The target is a DUF2622 domain-containing protein from Morganellaceae.

Target sequence: MANYLVRVEIYDASYKEYDELHERMLRLGFYRRITSSDGKNHNLPDGTYFGTSDWEKTTILSRVMNASKPLSKREPAVFVGVLADWAASLYQSN

Starting minibinder sequence: SKEEAKLLKGFIDQVGATENAAPNMTKKEADKAIADQKKAADKLKKKFPKKAKEVSDLYNFMVFEVDYEVAKQ

The predicted pose of the binder on its target:
Amino acid sequence: MANYLVRVEIYDASYKEYDELHERMLRLGFYRRITSSDGKNHNLPDGTYFGTSDWEKTTILSRVMNASKPLSKREPAVFVGVLADWAASLYQSN
Amino acid sequence: SKEEAKLLKGFIDQVGATENAAPNMTKKEADKAIADQKKAADKLKKKFPKKAKEVSDLYNFMVFEVDYEVAKQ
Repeated sequence: MANYLVRVEIYDASYKEYDELHERMLRLGFYRRITSSDGKNHNLPDGTYFGTSDWEKTTILSRVMNASKPLSKREPAVFVGVLADWAASLYQSN
Repeated sequence: SKEEAKLLKGFIDQVGATENAAPNMTKKEADKAIADQKKAADKLKKKFPKKAKEVSDLYNFMVFEVDYEVAKQ
């Protein structure tokens, strides 16, 4: 079980493709927000997702590539990082 | 191992392709795809018992996604 930060960029996409990307990422267990230790939720920058998973980073990479490819006019860019600790200046979610 | 990782990635990509095709499937096509992927999952789990949970999780997720996409048509 590790914490992951995932950055996804899709290309030449409309609002509809971005909404679909968010839904697909959510179904994979990746959220557009991150929870700080005090329990407050914060909005991540566009194209940035957070999730906790038992899967290895290479499995997450492959799954996110598969989910994002149909939504992008060219090969998506995907970055997967194990998040050990973090600091941020982010807007709080409601 | 390298062979294990390659076979697991192949299964992940195969399952992903099935999920991406699901919005355009008939129910009959979806049921066949699910059955085909179950056979592939079972073979992979027998070959790599240490990955059995991961393979089952991937298969079950794919079944749920395919059923969801077909139902909302």

All structures here are computed, and binding is judged from their predicted interfaces, not measured.

The first mutant carries G16N, in the binder's first helix, where Gly16 only grazes the target's Asn66. In the model, the change appears to leave the binder far better at binding the target. The new asparagine hydrogen-bonds to the target's Ser62 and Arg63 and rests against Asn66, while the binder's Ile12 and Asp13 give up their bonds to Asn66. An amide can both donate and accept hydrogen bonds, which probably suits this polar stretch of target helix. The mutant becomes the template, the best design so far and the basis for further changes.

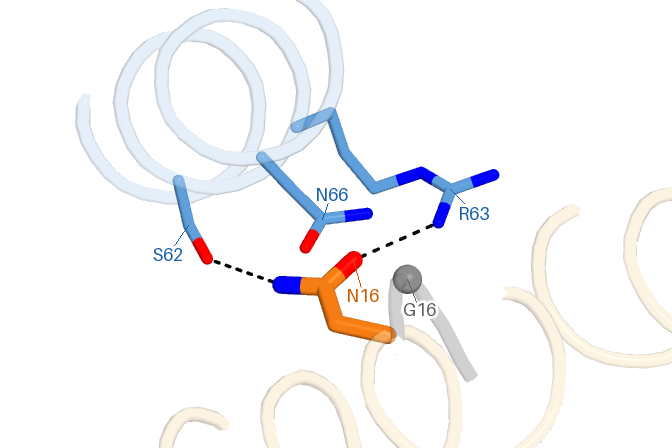
G16N beside the target's Ser62, Arg63 and Asn66, with the old side chain in gray, the new one in orange and target residues in blue. The close-ups each come from a single predicted structure, whose polar contacts are dashed; the discussion ignores those that don't recur across predictions.

In the binder's third helix, Glu65 forms a salt bridge with the target's Arg27. Replacing it through E65W is predicted to hurt binding severely. The tryptophan lies against the target's Arg24, Arg27 and Leu28, but this packing apparently cannot make up for removing a negative charge from an arginine-rich surface. The template keeps its glutamate.

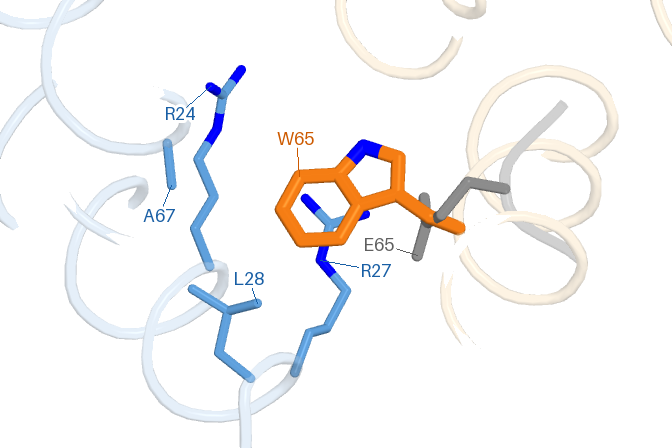
E65W with the target's Arg24, Arg27, Leu28 and Ala67.

V15D puts an acid in the first helix, where the binder's Val15 just brushes the target's Arg63. In predicted binding, this mutant falls far short of the template and is set aside. The aspartate does form a salt bridge with Arg63, but the binder's Lys51 and Glu54 lose contacts with the target's loop at Trp55 and Glu56. That shift, or the cost of stripping water from a carboxylate, may outweigh the new pairing.

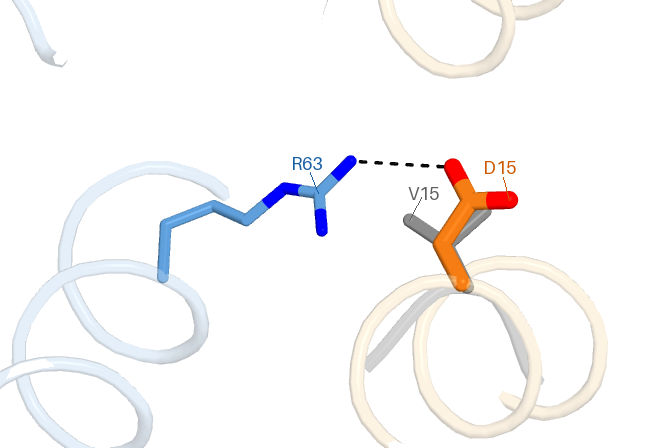
V15D with the target's Arg63.

Further along the same helix, the binder's Asn20 hydrogen-bonds to the target's Asn66. With N20K, computed recognition of the target is much poorer, and the change is dropped. The model cannot place this mutant reliably, so its contacts are unknown. A long, positively charged lysine may be a poor substitute for a compact amide here.

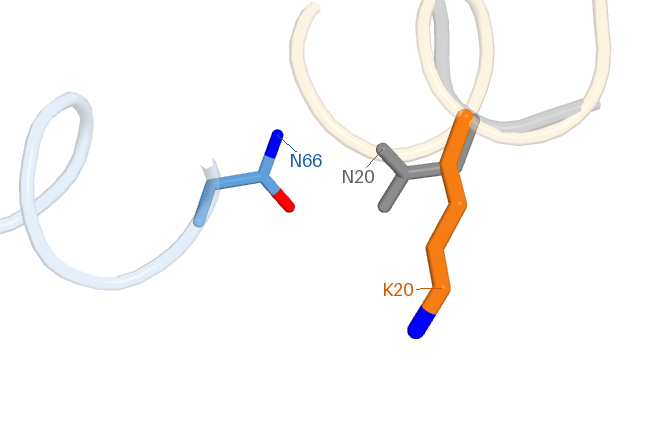
N20K laid onto the template's pose, with the target's Asn66.

D57I replaces an aspartate in the binder's third helix that makes only slight contact with the target's Trp55. The binder's predicted hold on the target is far weaker, so Asp57 stays. Isoleucine might seem a natural partner for an aromatic ring, but no trustworthy bound arrangement emerges, and the aspartate's slight contact does not explain so large a loss.

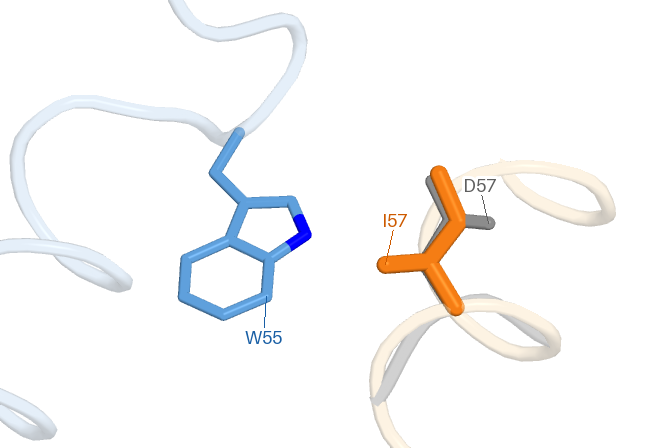
D57I laid onto the template's pose, with the target's Trp55.

Tyr68, also in the binder's third helix, has no consistent contact with the target in the current template. Swapped in, Y68R boosts predicted binding and is carried forward. The arginine packs against the target's Arg27, despite their shared positive charge. These contacts alone hardly explain the gain, although arginines can stack through their flat guanidinium groups, and the target's nearby Glu23 may offset the repulsion.

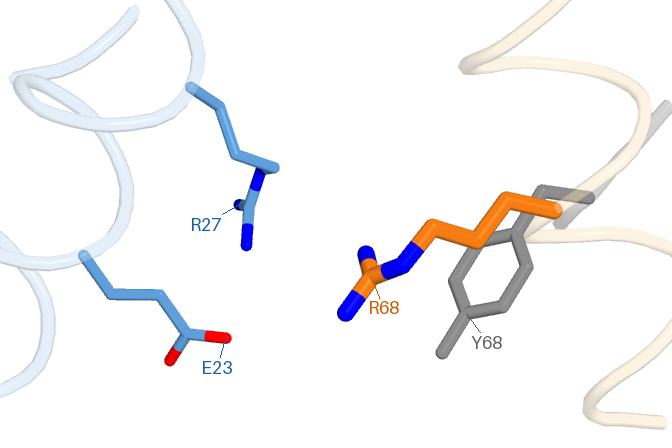
Y68R with the target's Glu23 and Arg27.

E65W is now made in the template containing Arg68, where the binder's Glu65 still pairs with the target's Arg27. In this model, the change appears to leave the binder far worse at binding, and it is discarded. The tryptophan packs only against the target's Arg24, and the binder's Glu54 loses its contacts with the target's Glu56 and Thr59. A large loss in both backgrounds suggests that position 65 needs the salt bridge, has little tolerance for bulk, or both.

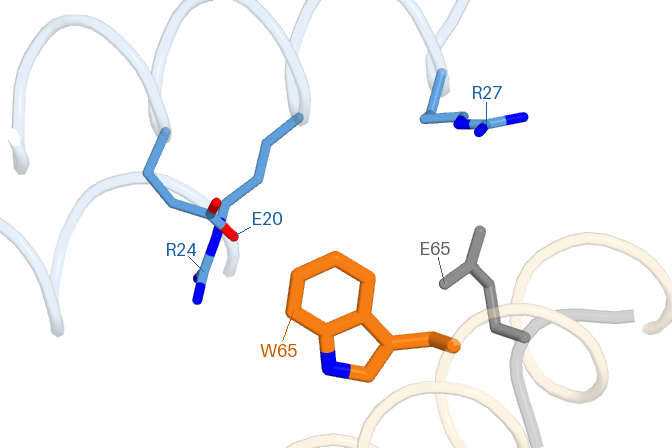
E65W with the target's Glu20, Arg24 and Arg27.

K50G removes the side chain of Lys50, a residue of the binder's third helix with no persistent target contact. The change is predicted neither to help nor to hurt binding appreciably. Glycine makes no lasting contact either, so the position probably contributes little to the interface. The template is unchanged.

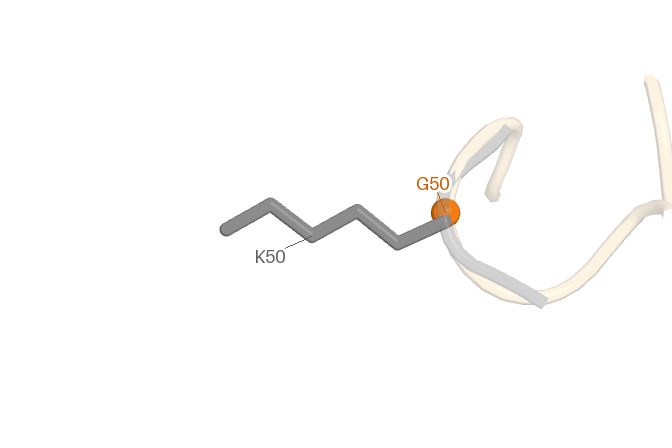
K50G, with no target residue close enough to be drawn.

Midway along the third helix, the binder's Phe61 packs against the target's Arg27 and Leu28. The F61N mutant far outperforms the template in predicted binding and takes its place. Asn61 hydrogen-bonds to the backbone of the target's Arg27 and to Arg63, linking two separate stretches of the target. The binder's Val15, Asn16 and Phe64 also gain contacts, with the target's Arg63, Asn66 and Arg27 respectively. The smaller amide probably satisfies polar groups that the phenyl ring could not, and may let both binder helices settle closer.

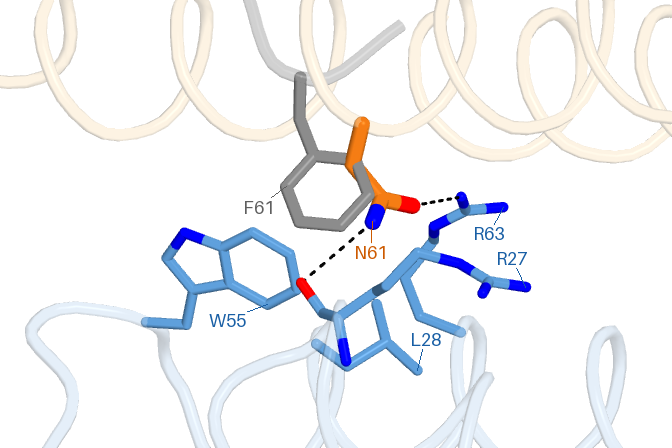
F61N with the target's Arg27, Leu28, Trp55 and Arg63.

N16G restores the original glycine in place of the binder's Asn16, which now hydrogen-bonds to the target's Ser62 and Arg63 and, through a backbone bond, to Asn66. Modelled recognition of the target is much poorer, so the asparagine is retained. Glycine scarcely reaches Asn66, and although the binder's Ile12 and Asp13 recover their earlier bonds to that residue, Asn20 loses its own. The binder's Asn61 also lets go of the target's Arg27 backbone, suggesting that Asn16 helps to seat both helices.

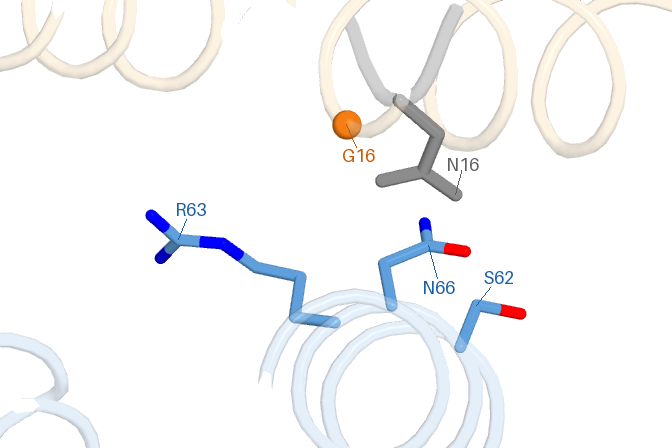
N16G with the target's Ser62, Arg63 and Asn66.

The binder's Leu58, in the third helix, sits against the target's Trp55, Thr59 and Arg63. In the L58F mutant, the predicted hold on the target is far weaker, and leucine stays. Phenylalanine still touches Trp55 and Thr59 but no longer Arg63, and the binder's Lys72 loses its salt bridge with the target's Glu20. The rigid ring may be too large for this site, disturbing the helix as far away as its end.

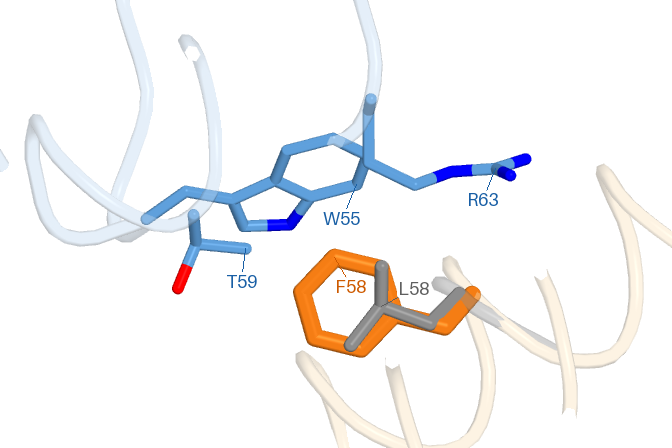
L58F with the target's Trp55, Thr59 and Arg63.

In the present template, the binder's Arg68 forms salt bridges with the target's Glu20 and Glu23, lies near Arg24 and packs against Arg27. Introducing R68L impairs predicted binding, and the change is not kept. Leucine preserves the packing on Arg27 and removes the repulsion from the target's arginines, but cannot pair with the glutamates. Since arginine fares better than either tyrosine or leucine, its charge is probably worth more than it costs.

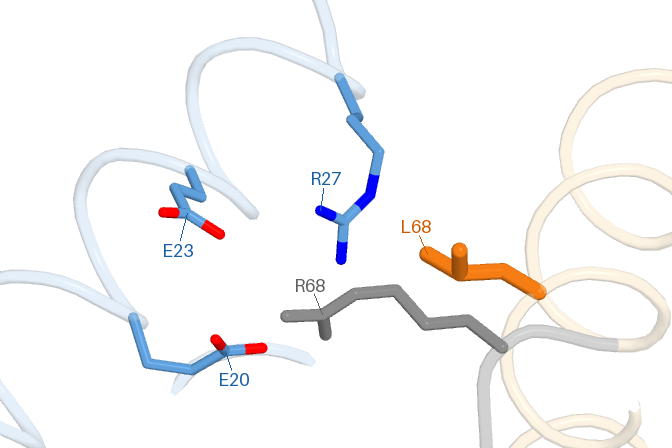
R68L with the target's Glu20, Glu23 and Arg27.

N16T exchanges the binder's Asn16, with its bonds to the target's Ser62, Arg63 and Asn66, for another small polar residue. In the model, this appears to leave the binder far worse at binding, and the template stands. No dependable pose is found for the mutant. Threonine is shorter and branches next to the backbone, so it may, like glycine, be unable to reach the partners that the amide engages.

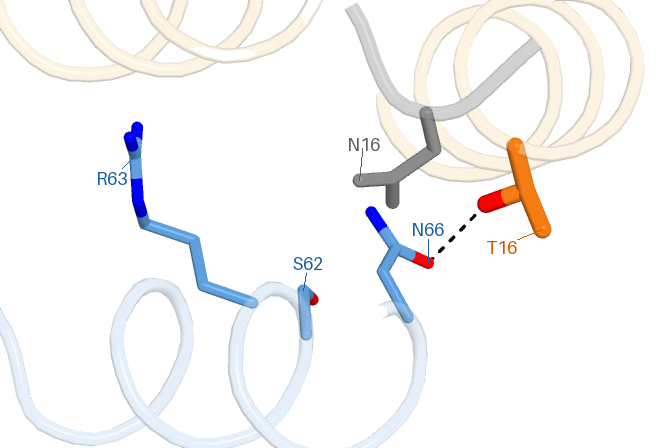
N16T laid onto the template's pose, with the target's Ser62, Arg63 and Asn66.

V15I adds a carbon to the binder's Val15, which by now rests against the target's Arg63. The computed effect on binding is negligible, and valine is kept. Isoleucine makes only glancing contact with Arg63, so close packing here seems dispensable. The position apparently accepts either branched hydrophobic residue, whereas aspartate was costly in an earlier template.

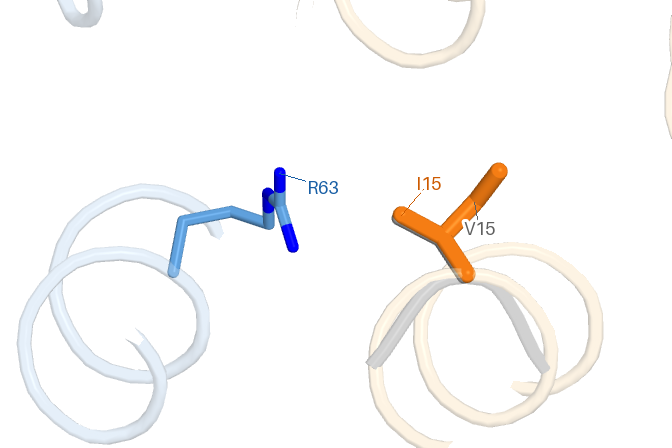
V15I with the target's Arg63.

At the end of the binder's third helix, Lys72 forms a salt bridge with the target's Glu20 and lies near Arg24. The K72Y mutant underperforms the template in predicted binding and is not adopted. Tyrosine finds no stable partner on the target, and the binder's Val15 and Asn16 each lose a contact as well. As at position 68, a positive charge within reach of Glu20 seems useful even with a target arginine close by.

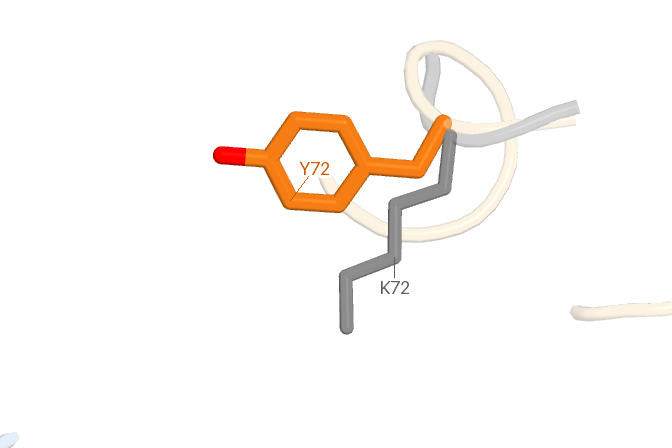
K72Y with the old binder laid onto the new pose, and no target residue close enough to be drawn.

L58I swaps the binder's Leu58, packed against the target's Trp55, Thr59 and Arg63, for its isomer. Predicted recognition of the target is essentially intact, and the template remains as it is. Like phenylalanine, isoleucine keeps the contacts with Trp55 and Thr59 and loses the one with Arg63. That lost contact is therefore unlikely to explain the drop with L58F, for which size and shape are the more plausible cause.

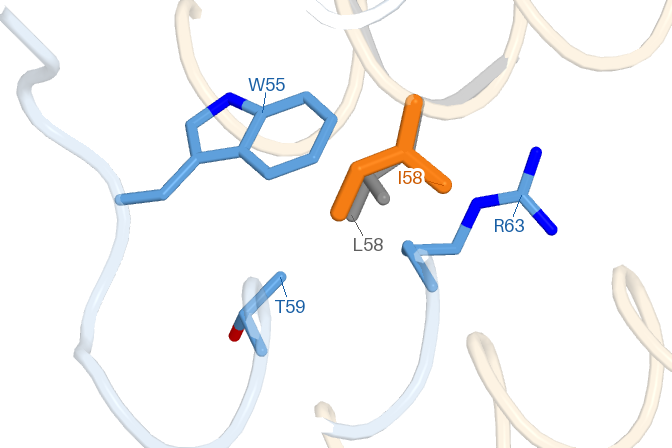
L58I with the target's Trp55, Thr59 and Arg63.

The best design overall combines G16N, Y68R and F61N. Its interface is modelled with confidence, and it is predicted to bind far better than the starting design.

Final minibinder sequence: SKEEAKLLKGFIDQVNATENAAPNMTKKEADKAIADQKKAADKLKKKFPKKAKEVSDLYNNMVFEVDREVAKQ

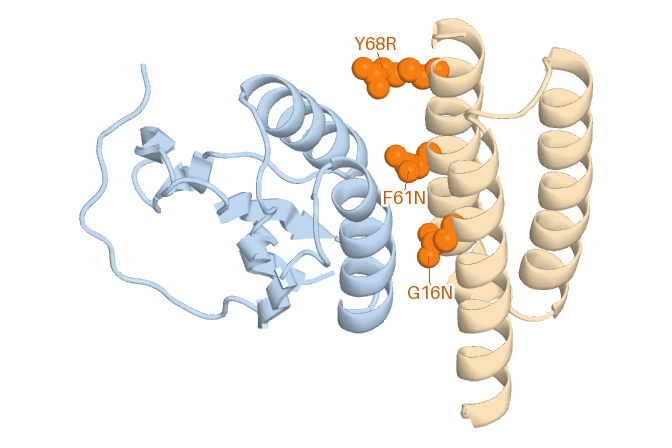
The final complex, with the target in pale blue, the binder in pale orange and the side chains that differ from the start as orange spheres.

For this target, the predictions favor a largely polar interface built on the binder's first and third helices. The largest gains come from asparagine at binder position 16, facing the target's Ser62, Arg63 and Asn66, and at position 61, linking the target's Arg27 backbone to Arg63. The binder's Asn20 adds a further bond to the target's Asn66. Along the third helix, the models prefer complementary charges: glutamate at position 65 for the target's Arg27, arginine at 68 for Glu20 and Glu23, and lysine at 72 for Glu20. Binder position 58 suits leucine or isoleucine against the target's Trp55 and Thr59, position 15 takes valine or isoleucine, and position 50 can lose its side chain with little effect.

The predictions argue against aromatic rings at binder positions 58, 61, 65, 68 and 72, and against leucine at 68. They also disfavor glycine or threonine at 16, lysine at 20, aspartate at 15 and isoleucine at 57, the last for reasons the contacts leave open. On this surface, they mostly reward side chains with the right reach and a matching polar group over added hydrophobic bulk.